Interviewer: Our nanobody covers a mostly helical surface of an HPt domain-containing protein from Bacteroidota.

The target reads: MNSGANHNHFAFSHPFNDQYINELYDNDPILIDETFGDVIREYSPMLQDVFVCYRAGDIRALRSAIHRIKPLLGYVGLTSIQSECQQFESNCERDVFPSLHDDFATLSANLTSAKALIEGEKARLEAFLNSR

The starting binder reads: QVQLQESGGGLVQAGGSLRLSCAASGTLSSYSILGWYRQAPGKEREFVATIFPFGITKYADSVKGRFTISRDNAKNTVYLQMNSLKPEDTAVYYCAVKDFGGGVGGSVDTYWGQGTQVTVSS

How should we take the results?

Designer: Structures and outcomes alike are computed rather than measured, so real binding may differ. Residues are numbered sequentially along each chain, not by an antibody scheme.

Interviewer: What do S107N and V108Y do in CDR3?

Designer: Predicted binding is about unchanged, so the starting design remains the current lead. The binder's Val108 rests against target Tyr20, Glu23 and Leu24. Tyrosine gives up Glu23 but hydrogen-bonds to the Leu24 backbone, a gain perhaps offset by binder Lys98 losing its hydrogen bond and salt bridge. Either residue at 107 only grazes the target.

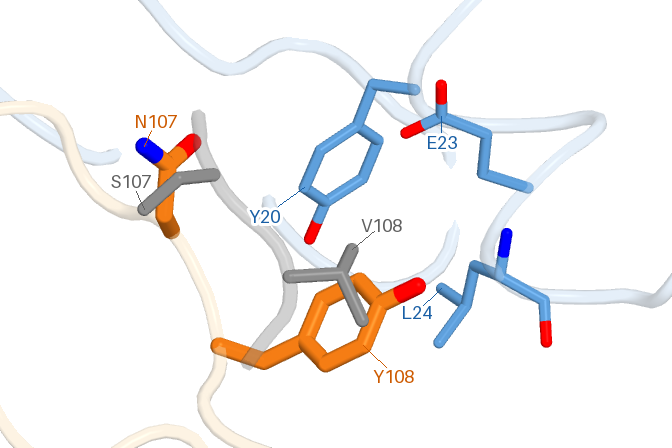
V108Y and S107N, with old side chains gray, new ones orange, and target Tyr20, Glu23 and Leu24 blue. In every panel, a dashed line is a polar contact in that particular model; a bond that most other predictions lack is treated as absent in the text.

Interviewer: And F52N with G101A?

Designer: That pair is expected to hurt. Phe52, in CDR2, lies against target Tyr25, while binder Gly101 has no settled contact. Neither replacement can be placed reliably, so the cause is uncertain.

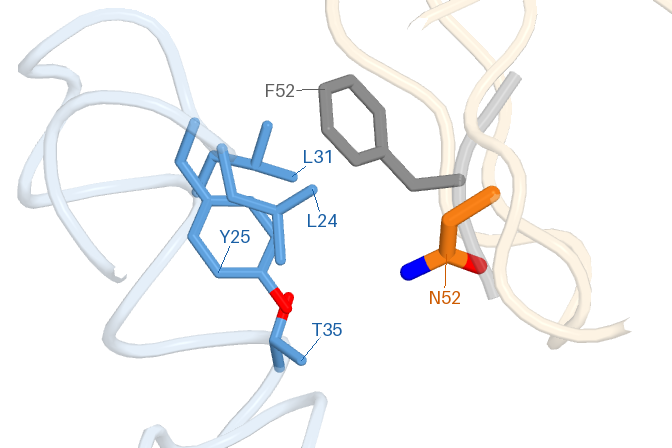
F52N beside target Leu24, Tyr25, Leu31 and Thr35.

Interviewer: What about Y31L, in CDR1?

Designer: Predicted binding is weaker. The binder's Tyr31 leans on target Pro71, but the leucine's position is too uncertain to show what replaces that contact.

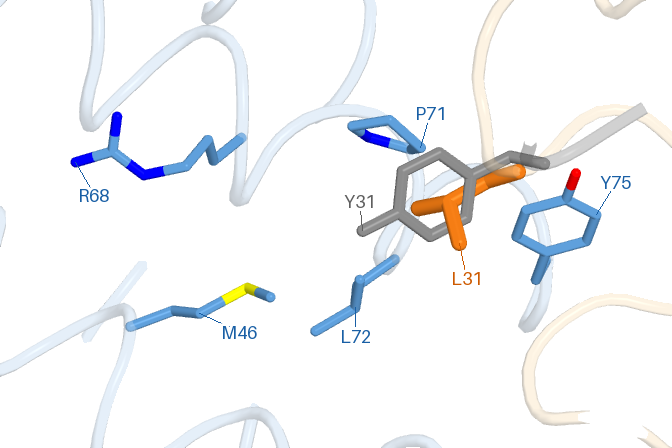
Y31L near target Pro71, Leu72 and Tyr75.

Interviewer: How do I33Y and G105L fare?

Designer: They score below the current lead. Tyrosine at CDR1 position 33 meets target Leu24 as isoleucine does, and leucine at 105 reaches target Ser83, where glycine has no regular partner. These contacts don't explain the decline.

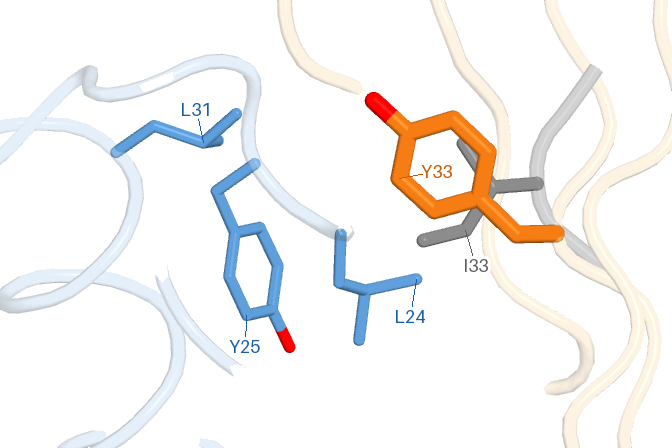
I33Y beside target Leu24, Tyr25 and Leu31.

Interviewer: What happens with F100Y and G101V?

Designer: They are predicted to impair binding. Phe100, in CDR3, nestles among target Tyr20, Leu24, Gly74 and Tyr75. Tyrosine trades Leu24 for Pro71, and the new valine merely brushes the target. A hydroxyl may suit this largely nonpolar patch poorly, though either mutation could be responsible.

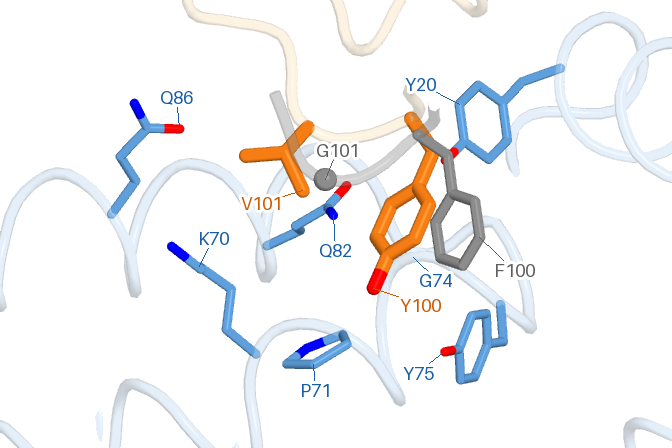
F100Y and G101V with target Tyr20, Pro71, Gly74 and Tyr75.

Interviewer: And F100L with V108S?

Designer: The pair is predicted to destabilize the complex. Both original side chains touch target Tyr20 and Leu24. Shrinking them plausibly costs hydrophobic packing, but neither replacement has a dependable modelled position.

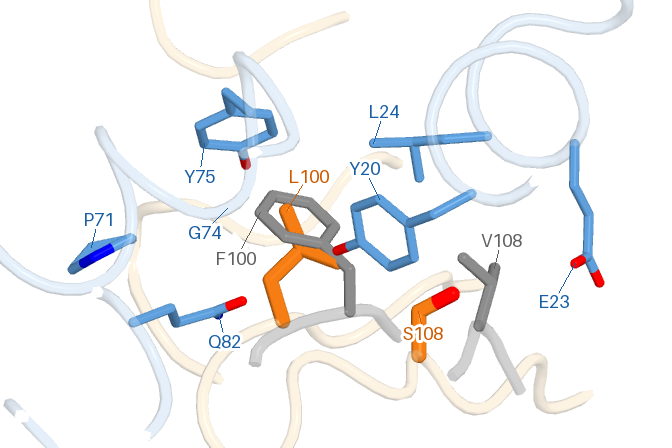
F100L and V108S near target Tyr20, Glu23, Leu24 and Tyr75.

Interviewer: What does K98N do?

Designer: Predicted binding is far weaker. Lys98, in CDR3, hydrogen-bonds to the target's Glu23 backbone, lies along Leu24 and forms a salt bridge with Asp26. Asparagine's placement is unclear, but a short, neutral side chain probably cannot do all those jobs.

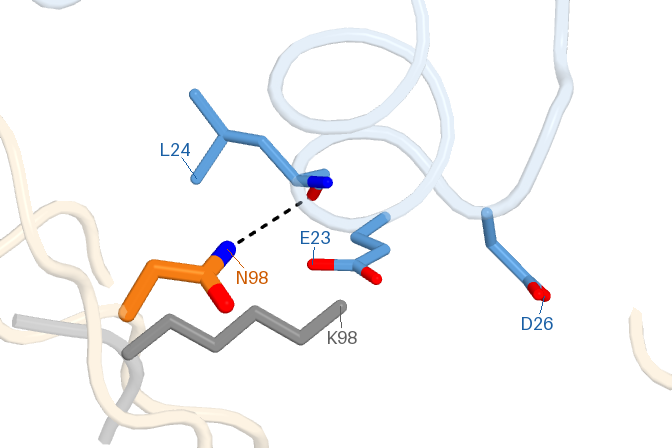
K98N facing target Glu23, Leu24 and Asp26.

Interviewer: What about P53D with F100I?

Designer: This trial scores above the current lead, and both mutations carry forward. Where CDR2's Pro53 simply touches target Tyr75, aspartate hydrogen-bonds to it through both backbone and side chain. Binder Ile100 keeps target Tyr20 and Leu24 while releasing Gly74 and Tyr75. The new bonds may outweigh the lost packing, but neither mutation is tested alone.

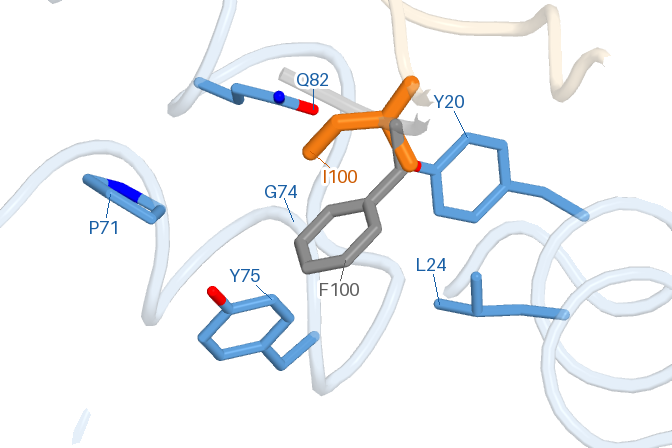
F100I among target Tyr20, Leu24, Gly74 and Tyr75.

Interviewer: How does Y31D fare on that design?

Designer: Predicted binding is much stronger, making this the current lead. Beforehand, binder Tyr31 touches target Lys70 and Pro71 and hydrogen-bonds to the lysine. Aspartate keeps Pro71, and its backbone bonds to target Tyr75. Binder Ile100 shifts its packing from target Tyr20 to Pro71, and binder Gly101 gains a backbone bond to target Gln82, although binder Asp53 loses its side-chain bond. The smaller, charged residue may let the loops settle differently.

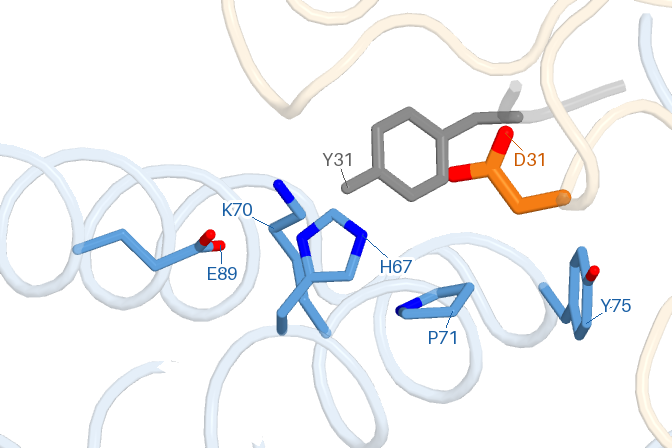
Y31D near target Lys70, Pro71 and Tyr75.

Interviewer: And D31I with G102K?

Designer: They are expected to hurt badly. Isoleucine retains target Pro71 but lacks the backbone bond to Tyr75, and lysine loses even the light contacts of binder Gly102. The CDR3 backbone bonds to target Tyr20 and Gln82 also vanish. Despite a new salt bridge elsewhere, the loops appear less well seated.

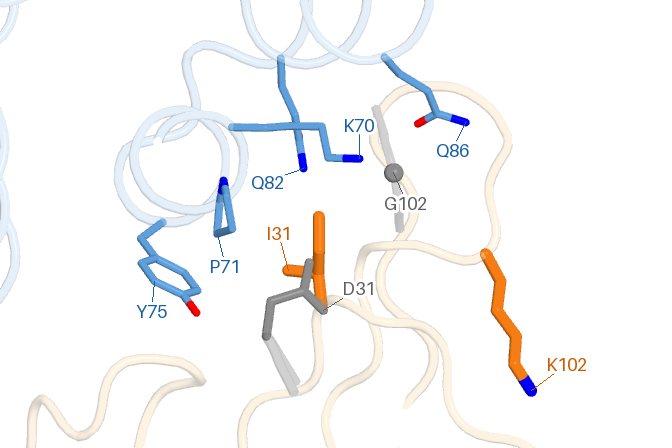
D31I and G102K with target Lys70, Pro71, Tyr75 and Gln82.

Interviewer: What comes of G101F and S107T?

Designer: They score far below the current lead. Phenylalanine lies against target Lys70 and Gln82 but forfeits glycine's backbone bond to Gln82, and binder Asp31 loses its bond to target Tyr75. Threonine, like serine, only skims target Tyr20. The loop may need glycine's small size or flexibility.

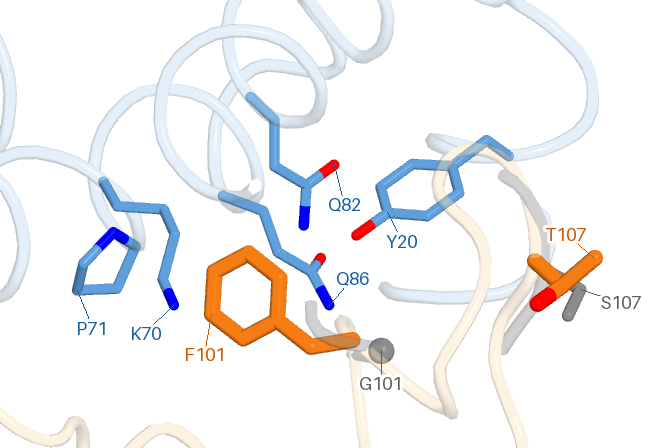
G101F and S107T near target Tyr20, Lys70 and Gln82.

Interviewer: What about D31S with K58R?

Designer: Together they are predicted to impair binding severely. Serine keeps target Pro71, but the backbone bonds from binder positions 31 and 53 to target Tyr75 disappear. In CDR2, arginine retains lysine's salt bridge to target Asp38 and swaps a hydrogen bond to Glu34 for another bridge, while sitting near the like-charged Arg41. The extra charge pairing apparently cannot cover the losses.

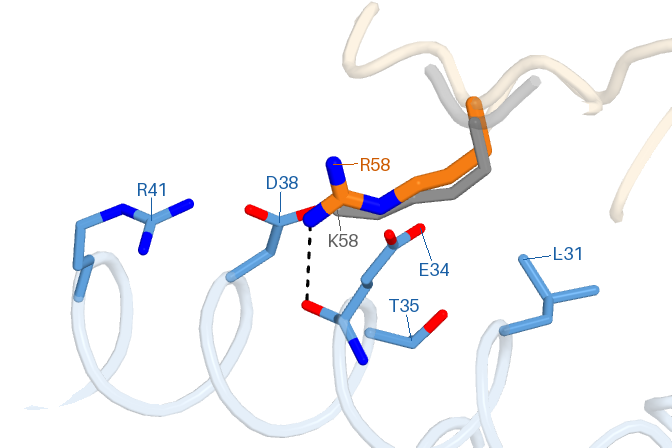
K58R beside target Glu34, Asp38 and Arg41.

Interviewer: And I56R with S107R?

Designer: Predicted binding is weaker. Ile56, in CDR2, touches target Asp38; arginine adds a salt bridge there but approaches target Arg41, which may repel it. Position 107 stays peripheral. Binder Asp31 exchanges its bond to target Tyr75 for a salt bridge to Lys70, and both CDR2 phenylalanines lose some packing.

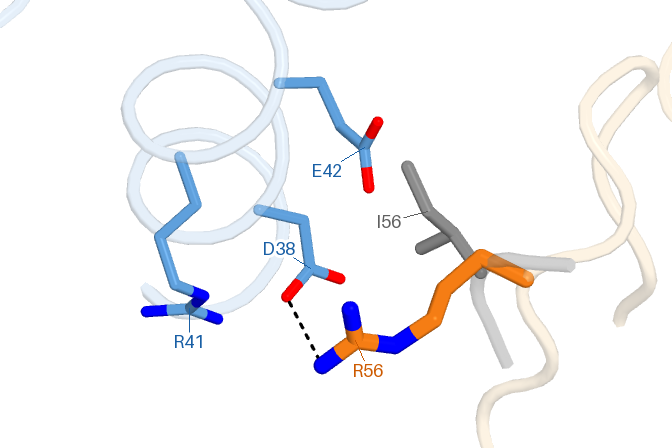
I56R near target Asp38, Arg41 and Glu42.

Interviewer: How about F54N with G106P?

Designer: These are predicted to destabilize the complex. Binder Phe54 sits among target Met46, Pro71, Leu72 and Tyr75. Asparagine keeps only Tyr75 and hydrogen-bonds to Glu42, while proline firms up glycine's faint contact with target Thr79. Emptying that hydrophobic pocket may be the cost, along with lost backbone bonds from binder Asp31 and Gly101.

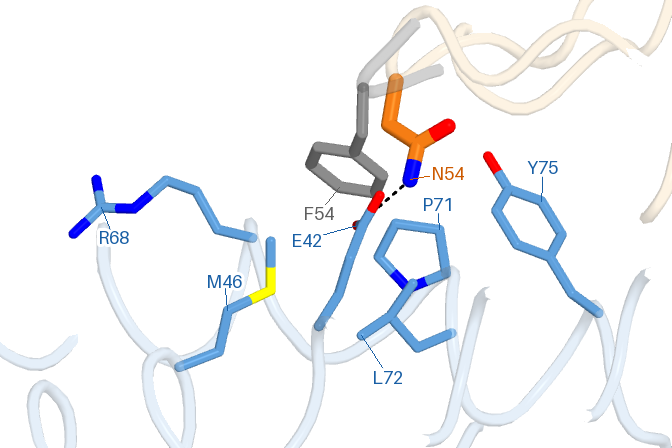
F54N among target Glu42, Met46, Pro71, Leu72 and Tyr75.

Interviewer: What do F52L and F54Y do?

Designer: They are predicted to improve binding, and both join the current lead. Binder Tyr54 preserves phenylalanine's pocket contacts, reaches target Glu42 and hydrogen-bonds to the target's Arg68 backbone. Leucine at 52 keeps target Tyr75 but gives up Tyr25 and Thr35. A ring with a polar tip could explain the gain, though the leucine's share is unknown.

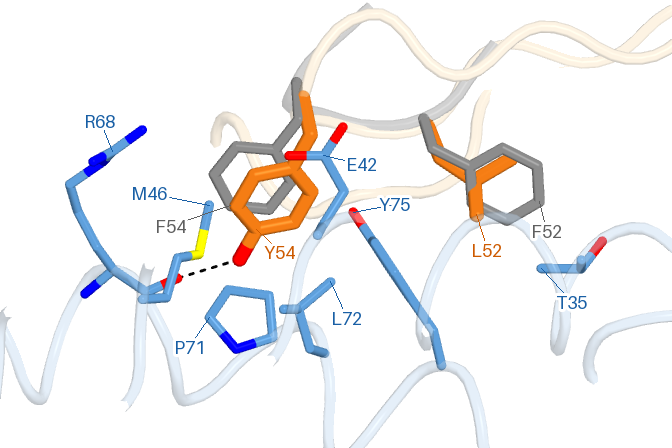
F52L and F54Y with target Thr35, Glu42, Met46, Arg68 and Tyr75.

Interviewer: And Y54R with S107Y?

Designer: Predicted binding is much weaker. Arginine forms a salt bridge with target Glu42 and still touches Met46, but abandons Pro71, Leu72 and Tyr75. It also replaces the bond to target Arg68 with a close approach of like charges. Since position 107 still hardly meets the target, losing the ring at 54 seems the likelier cause.

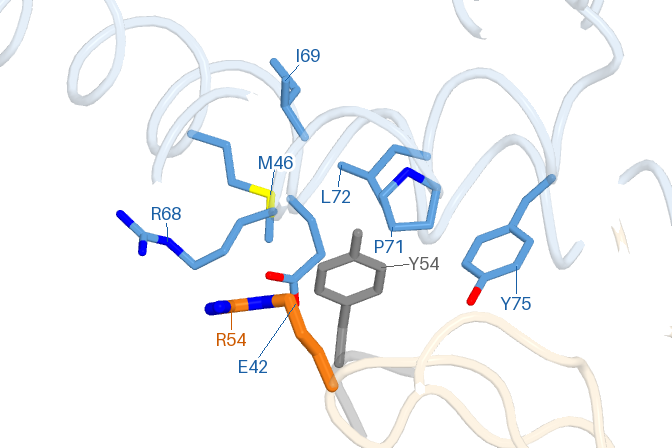
Y54R among target Glu42, Met46, Arg68 and Tyr75.

Interviewer: What happens with S32A and I100T?

Designer: They are expected to hurt. Neither residue at CDR1 position 32 engages the target consistently. Binder Ile100 touches target Pro71 and Tyr75 and bonds through its backbone to Tyr20, whereas threonine only rests against Tyr20. Backbone bonds from binder Asp31 and Gly101 go too. Threonine may be too small and polar here.

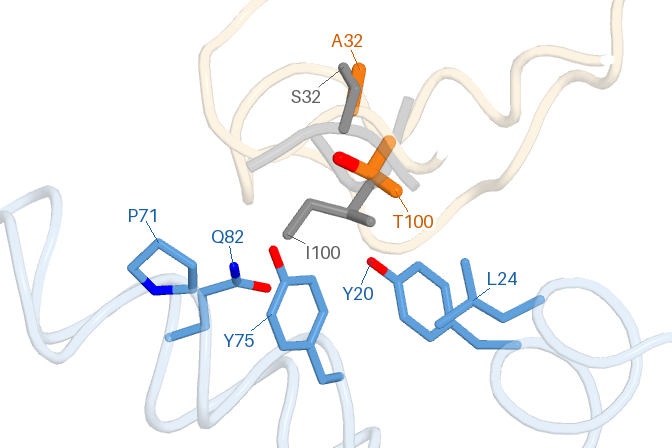
I100T and S32A near target Tyr20, Pro71 and Tyr75.

Interviewer: Which design comes out best overall?

Designer: The one carrying Y31D, F52L, P53D, F54Y and F100I. Its predicted binding is far stronger than the starting design's, and its interface is modelled with confidence.

Its sequence is: QVQLQESGGGLVQAGGSLRLSCAASGTLSSDSILGWYRQAPGKEREFVATILDYGITKYADSVKGRFTISRDNAKNTVYLQMNSLKPEDTAVYYCAVKDIGGGVGGSVDTYWGQGTQVTVSS

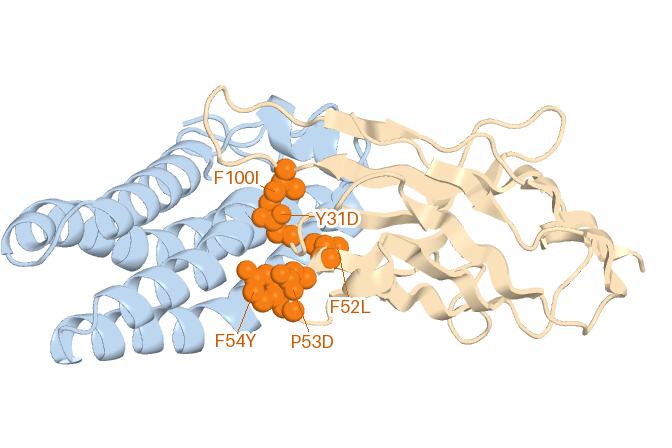
The final complex, with the target pale blue, the binder pale orange and the mutated side chains as orange spheres.

Interviewer: So what does this target want from a binder?

Designer: The predictions favor loops gathered around target Pro71 and Tyr75, held by packing and backbone hydrogen bonds. On the binder, the clearest cases, each isolated by a single mutation, are aspartate at 31 and lysine at 98, the latter paired with target Asp26.

Paired mutations suggest an aromatic ring at 54, preferably tyrosine alongside Leu52, then Asp53 together with Ile100, and glycines at 101 and 102, whose backbones bond to target Gln82 and Ser83. Binder Ile33 and Val108 cover target Leu24, and binder Lys58 pairs with target Asp38.

The predictions disfavor bulk at those glycines, small polar replacements at the binder's hydrophobic contacts, and arginines facing acidic residues that have target Arg41 or Arg68 nearby. An added salt bridge is not expected to help when existing packing and backbone bonds are lost along the way.